Client: The target is a fluoroacetyl-CoA-specific thioesterase-like domain-containing protein from Burkholderia: MPAKRTTVAKAMGIPKPGEYRRDAEACDPEMLSMSALMGLVEAACVDAMSGRIRGDECSIGRMTHVTHLAPTPSDVPVFVTATFRTFDGERYWFDVVAADAAGPVASVSHARSIVERAALEFQCASRRSCVGKIDSSC

The starting design is a 75-residue minibinder: QPPPPPNVPSVYVVAPPSGSGRSPKELRRLLIKAARWVLRYLRRQRRERGGDDEEDEDEEETEEAIEALIRELEQ

Predicted structure:
Amino acid sequence: MPAKRTTVAKAMGIPKPGEYRRDAEACDPEMLSMSALMGLVEAACVDAMSGRIRGDECSIGRMTHVTHLAPTPSDVPVFVTATFRTFDGERYWFDVVAADAAGPVASVSHARSIVERAALEFQCASRRSCVGKIDSSC
Amino acid sequence: QPPPPPNVPSVYVVAPPSGSGRSPKELRRLLIKAARWVLRYLRRQRRERGGDDEEDEDEEETEEAIEALIRELEQ
């Protein structure tokens, strides 16, 4: 029997107090930074994939496209949701929406691949070796 | 024979730092308002695509997950 293509996971993360950060441009008052927002987008997509990842696998981010629609003040919650859109043969594509009580904060397209953990570790080791040798043989 | 894609909606909430001056009850109310906005947005997007596409199943599951979360928060 072919497996249904639907799975449902809810992840409600309540980040620690220090996860609100100033914008990289040092805006005041404090607001959710673009970098923190990208972390939330990635976390939501990772959680969405968690039932699909085997112990010898992990997911790796491949692309993120963000339209940042509004700043979010530091004293309100932000709701982030990720919906699977399509698998293109290599990457899983997600649509991600973030909002606060006043409305939209960001609209995001994010892509991830499932890779073998050992293969990723080997690639990292190879790059470290190339950097340490300062030659073109890598 | 491509591998089955993940079809998992995820909901993530960022709470403001403690000491923000808002009570837990007020924070829940604000979160519910944000979640309702996303629910309306997703429903509108699905209607604008015609609403009967097989790929709408993932969006319907996301909407159901948001509805369930709202019910949980209202309790």

How does it sit?

Consultant: The structures are predictions, and every change in binding is a model's assessment of them, not a measurement. The binder's strand, Val11 to Pro16, pairs with the target backbone at Ala11, Gly13, Val78 and Val80. Its proline-rich loop lies against target Met49, Arg52, Phe84 and Tyr92. Both binder helices cover target Phe79, while Arg22 and Glu59 form salt bridges to target Asp75 and Arg85, respectively.

Each trial is compared with the reference, the best design so far. Residues are the binder's unless assigned to the target.

Client: What does N7H/S10E do?

Consultant: It gives a poorer predicted binder. Ser10 hydrogen-bonds to target Ala44 and Ala82, and glutamate loses both bonds, perhaps being too long for the space. Position 7 trades target Thr6 for Arg52.

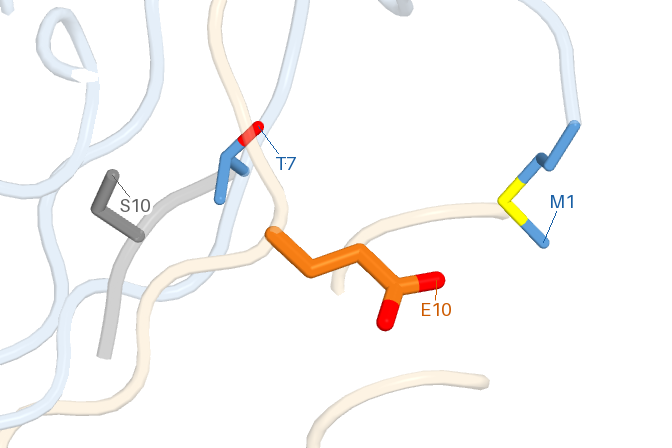
S10E near target Met1 and Thr7, with the old binder overlaid on the new pose, the old side chain gray, the new orange and target residues blue. Throughout, dashed lines are the polar contacts of just the one model drawn; the discussion ignores those that don't recur across predictions.

Client: And V11A/P17A/A34W/A65S?

Consultant: A far poorer predicted binder results. The reference's Val11, Pro17 and Ala34 touch target Phe79, Tyr20 and Asp100, respectively. The variant has no reliable placement, so contacts cannot identify the responsible swap.

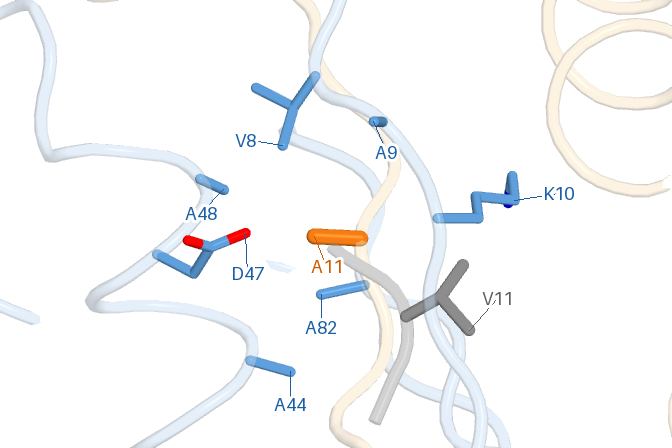
V11A with target Ala44, Asp47, Ala48 and Ala82.

Client: What about K33E/V38L/E61F/L69A?

Consultant: It is an equally good predicted binder, roughly, and the reference stays. Leu38 extends from target Phe79 to Thr81, Val97 and Ala99, while Glu33 and Ala69 keep their predecessors' partners. Lost contacts with target Met12 and Val76 may offset the gains.

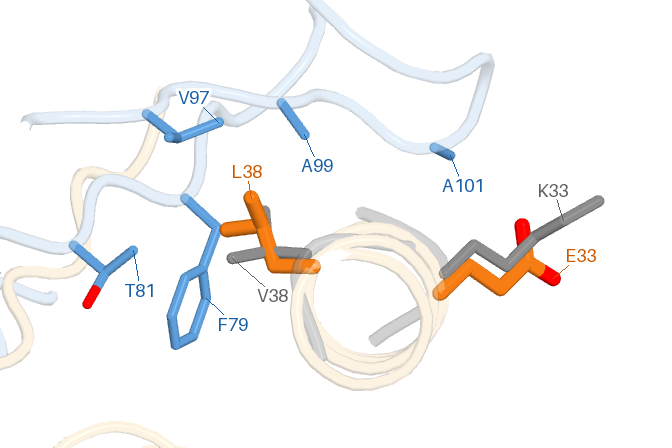
V38L and K33E with target Phe79, Thr81, Val97, Ala99 and Ala101.

Client: How does E57T/I66M fare?

Consultant: That is a poorer predicted binder. Position 57 has no stable contact either way, and Met66 meets target Phe79 as isoleucine does. Val13 leaves target Met12, but hydrogen bonds appear elsewhere, so the contacts offer no clear explanation.

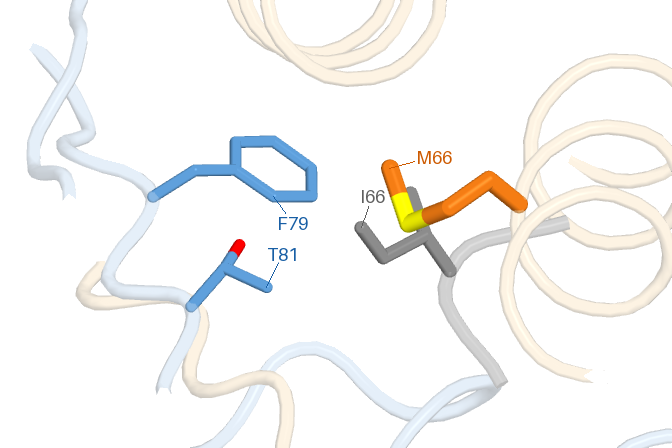
I66M with target Phe79 and Thr81.

Client: What happens with V8F/S18K?

Consultant: This better predicted binder becomes the reference. Where Val8 touches target Thr7 and Ala48, Phe8 reaches target Met49, Arg52, Phe84 and Tyr92, a largely hydrophobic patch that plausibly suits an aromatic ring. Lys18, replacing a disengaged serine, pairs its backbone with target Ser74. The strand also slides, pairing Val11 with target Ala82. Either swap could contribute.

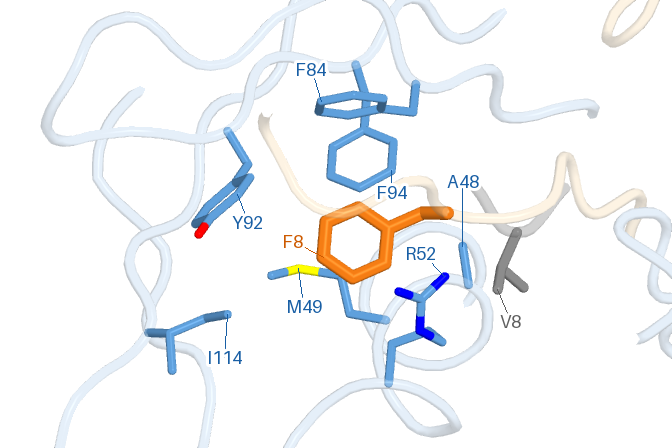
V8F with target Met49, Arg52, Phe84 and Tyr92.

Client: And V11G/V14E/Y41E?

Consultant: Together they make a poorer predicted binder. Gly11 keeps the backbone bond but loses valine's contacts with target Asp47 and Ala48. Glu14 and Glu41 only graze target Phe79 and Val97, which their predecessors cover. The combined loss of nonpolar contact may be the cost.

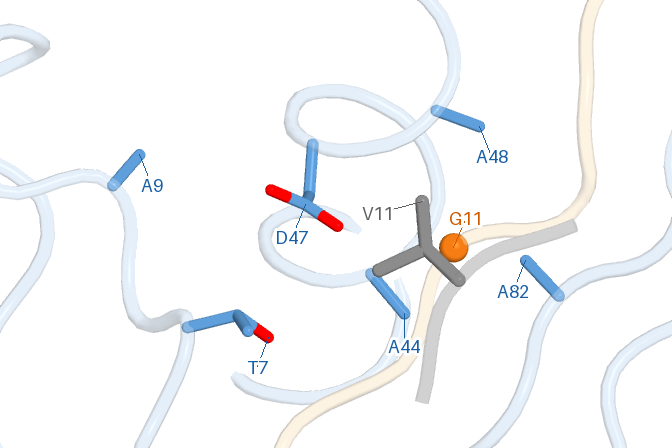
V11G with target Asp47, Ala48 and Ala82.

Client: What comes of L27M/L31M/A35S/I66V?

Consultant: The result is a poorer predicted binder. Leu31, Ala35 and Ile66 all rest against target Phe79, and none of their replacements does, suggesting that covering this ring matters. Glu59 also loses its salt bridge to target Arg85.

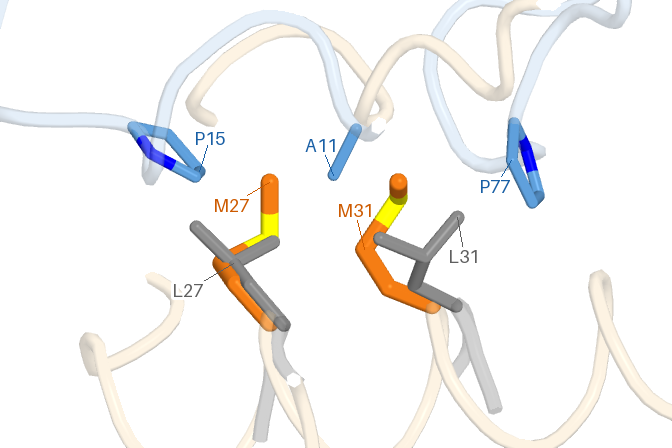
L31M and L27M with target Ala11, Pro15 and Pro77, the old binder overlaid on the new pose.

Client: How about Y12W/L30I/E61Q/L69F?

Consultant: This trial yields a much poorer predicted binder. Trp12 lacks tyrosine's backbone bond to target Ala9, and Ile30 loses leucine's contacts with target Val76 and Ala101. The pose shifts, parting Val14 from target Phe79. Two bulkier residues against that ring, Trp12 and Phe69, may crowd it.

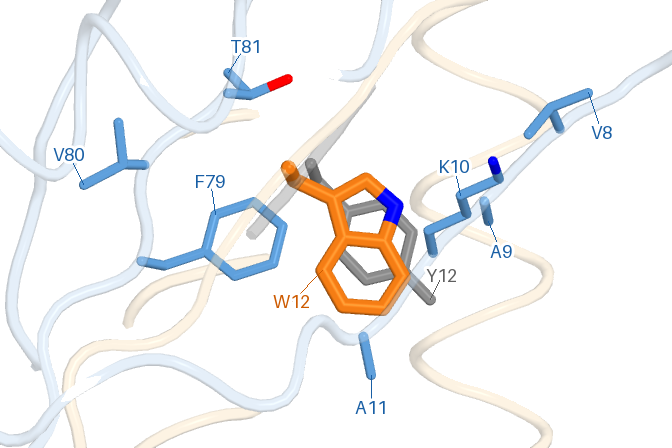
Y12W with target Ala9, Ala11, Phe79 and Thr81.

Client: And P9A/S20D/L31F/A65I?

Consultant: It is a poorer predicted binder. Positions 9, 20 and 65 lose their hold on target Arg5, Asp75 and Thr6, respectively, although Phe31 adds target Pro77. Asp20 may be repelled by the like charge of target Asp75.

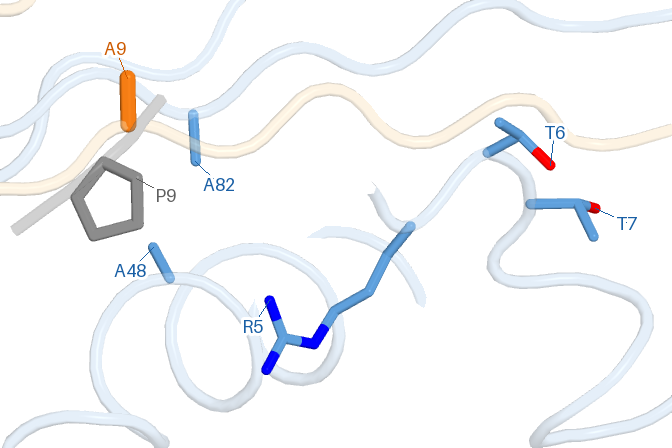
P9A with target Arg5, Thr6 and Ala48.

Client: What does Y41E/E55Q/L69I give?

Consultant: A better predicted binder, and all three swaps carry forward. Gln55 hydrogen-bonds to target Arg85, whereas Glu55 has no steady partner. Glu41 and Ile69 retain target Val97 and Phe79. The pose shifts, restoring Ser10's bonds to target Ala44 and Ala82. Y41E also appears in an earlier losing set, so its own effect is unresolved.

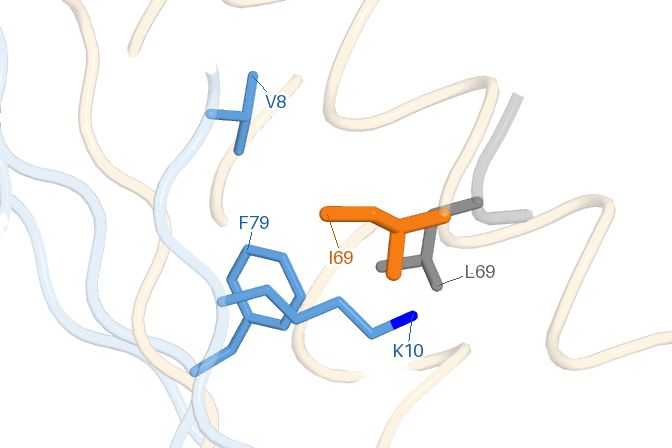
L69I with target Val8, Lys10 and Phe79.

Client: What about P3R/A15V/E41R/E61Q?

Consultant: That combination is a poorer predicted binder. Unlike Pro3, Arg3 engages the target, forming a salt bridge to its Glu57 but approaching its positive Arg54. Arg41 adds a hydrogen bond to target Ser107, while Trp37 loses one to target Ala101. These mixed changes leave the cause unclear.

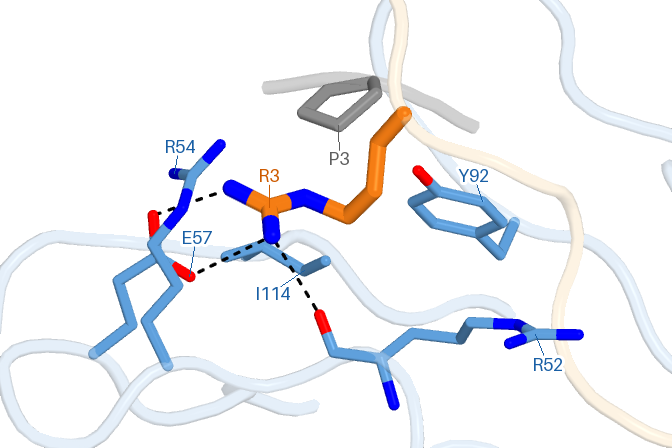
P3R with target Arg52, Arg54, Glu57 and Ile114.

Client: And A15N/L30Q?

Consultant: The pair makes a poorer predicted binder. Position 15 makes only glancing contact before and after. Gln30 keeps target Pro77 and Ala101 but loses target Val76, and a polar amide probably suits this nonpolar surface less than leucine does.

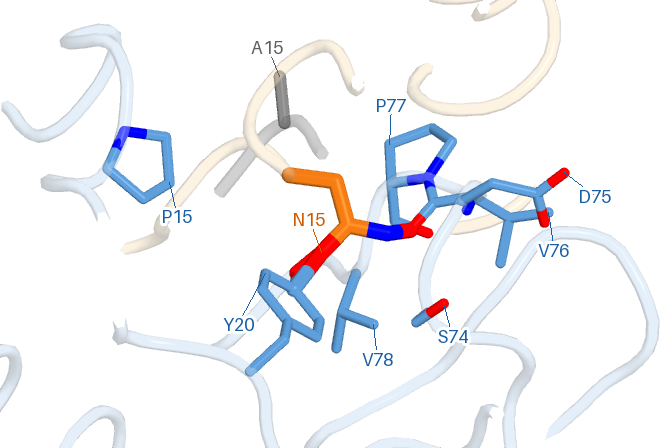
A15N with target Pro15, Tyr20 and Pro77.

Client: How does P5A/F8M/S20E turn out?

Consultant: As a poorer predicted binder. Met8 enters the patch around target Phe84, which Phe8 only brushes in this reference, but Ala5 gives up proline's contacts there. Glu20 loses target Asp75, just as aspartate does, again suggesting repulsion.

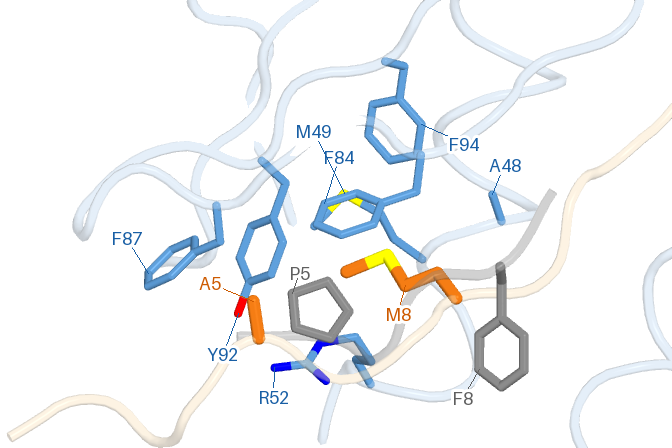
F8M and P5A with target Met49, Arg52, Phe84, Phe87 and Tyr92.

Client: What happens with P4W/Y12I/P16L?

Consultant: It produces a better predicted binder, the new reference. Position 4 stays disengaged, Ile12 moves to target Thr7 and Phe79 without tyrosine's bond to target Val80, and Leu16 largely loses proline's contacts around target Pro77. These changes hardly explain the gain. The shifted pose might, bringing Asn7 and Pro9 to target Arg52.

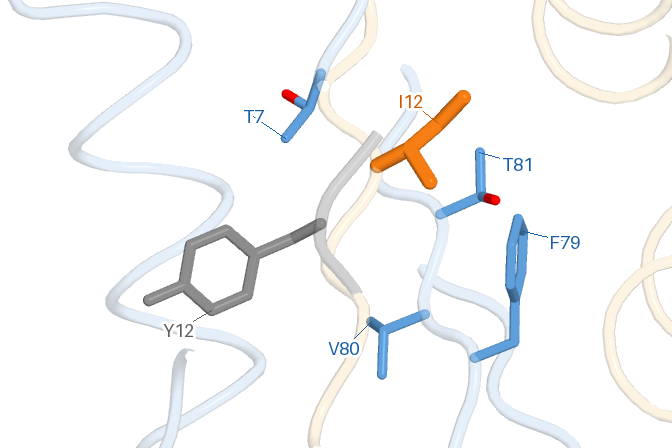
Y12I with target Thr7, Phe79 and Val80, the old binder overlaid on the new pose.

Client: And A15P/L30F?

Consultant: That is a far poorer predicted binder. Ala15 now pairs its backbone with target Val78, and Pro15 loses that bond. Proline has no amide hydrogen to donate, making it a likely cause, though Phe30 also loses leucine's contact with target Val76.

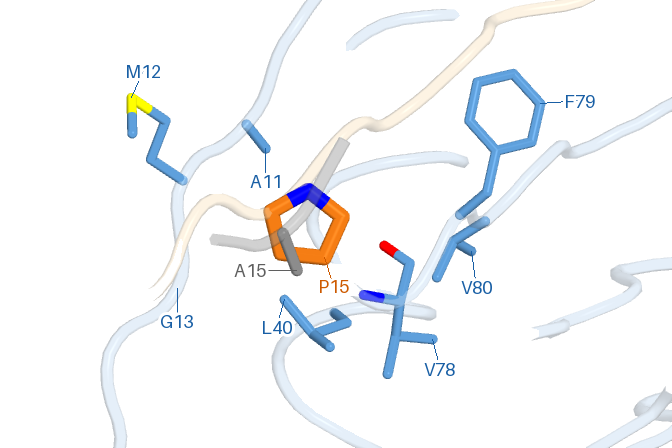
A15P with target Leu40 and Val78.

Client: What about W4S/V11G/K33R/W37A?

Consultant: These swaps give a better predicted binder and are kept. Arg33 adds a hydrogen bond to the backbone of target Ala101, replacing one lost with Trp37, while Ala37 still touches target Gly103. Ser4 remains free. Gly11 sheds side-chain contacts but stays paired with target Ala82, and Ile12 gains a bond to target Asp47. V11G, earlier part of a losing set, is at least tolerated here.

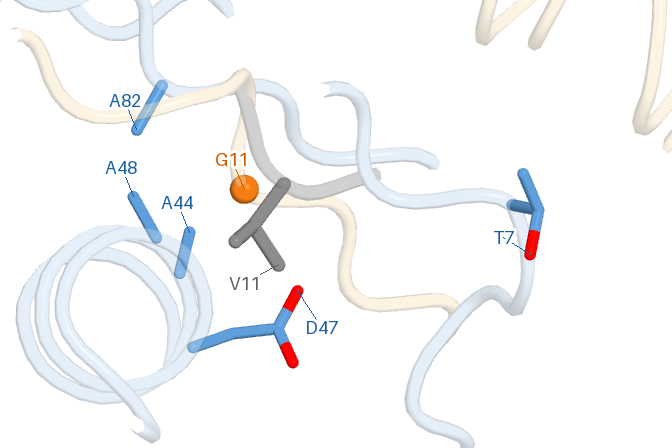
V11G with target Ala44, Asp47, Ala48 and Ala82.

Client: Which design is best overall?

Consultant: That one, a far better predicted binder than the start, with a confidently modelled interface: QPPSPPNFPSGIVVALPKGSGRSPKELRRLLIRAARAVLRELRRQRRERGGDDEQDEDEEETEEAIEAIIRELEQ

It carries P4S/V8F/V11G/Y12I/P16L/S18K/K33R/W37A/Y41E/E55Q/L69I.

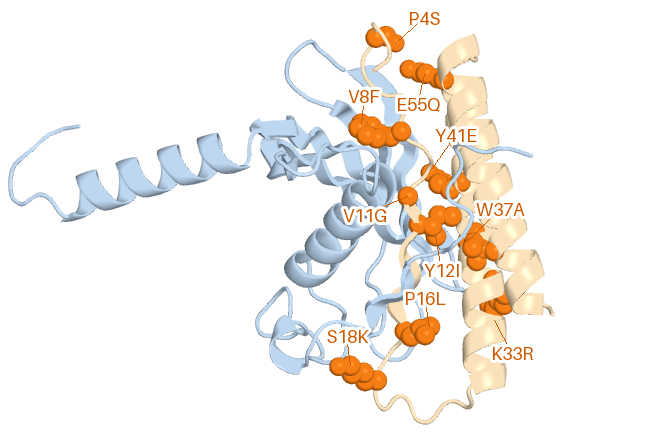
The final complex, with the target pale blue, the binder pale orange and side chains that differ from the start as orange spheres.

Client: What does this target want from a binder?

Consultant: The predictions favor a strand at positions 11 to 16, with small or aliphatic residues, whose backbone pairs with target Lys10 to Ile14 on one side and target Val78 to Ala82 on the other. They favor a large hydrophobic residue such as Phe8 against target Met49, Phe84 and Tyr92. Aliphatic side chains at 12, 14, 31, 35, 38, 66 and 69 surround target Phe79, and Leu30 covers target Pro77. Polar residues secure the edges: Arg22 at target Asp75, Arg33 at target Ala101, and Gln55 and Glu59 at target Arg85.

Because the swaps come in groups, individual preferences remain inferences. The predictions argue against proline at 15, acidic residues at 20, replacing Leu30, and either stripping or crowding the contacts around target Phe79.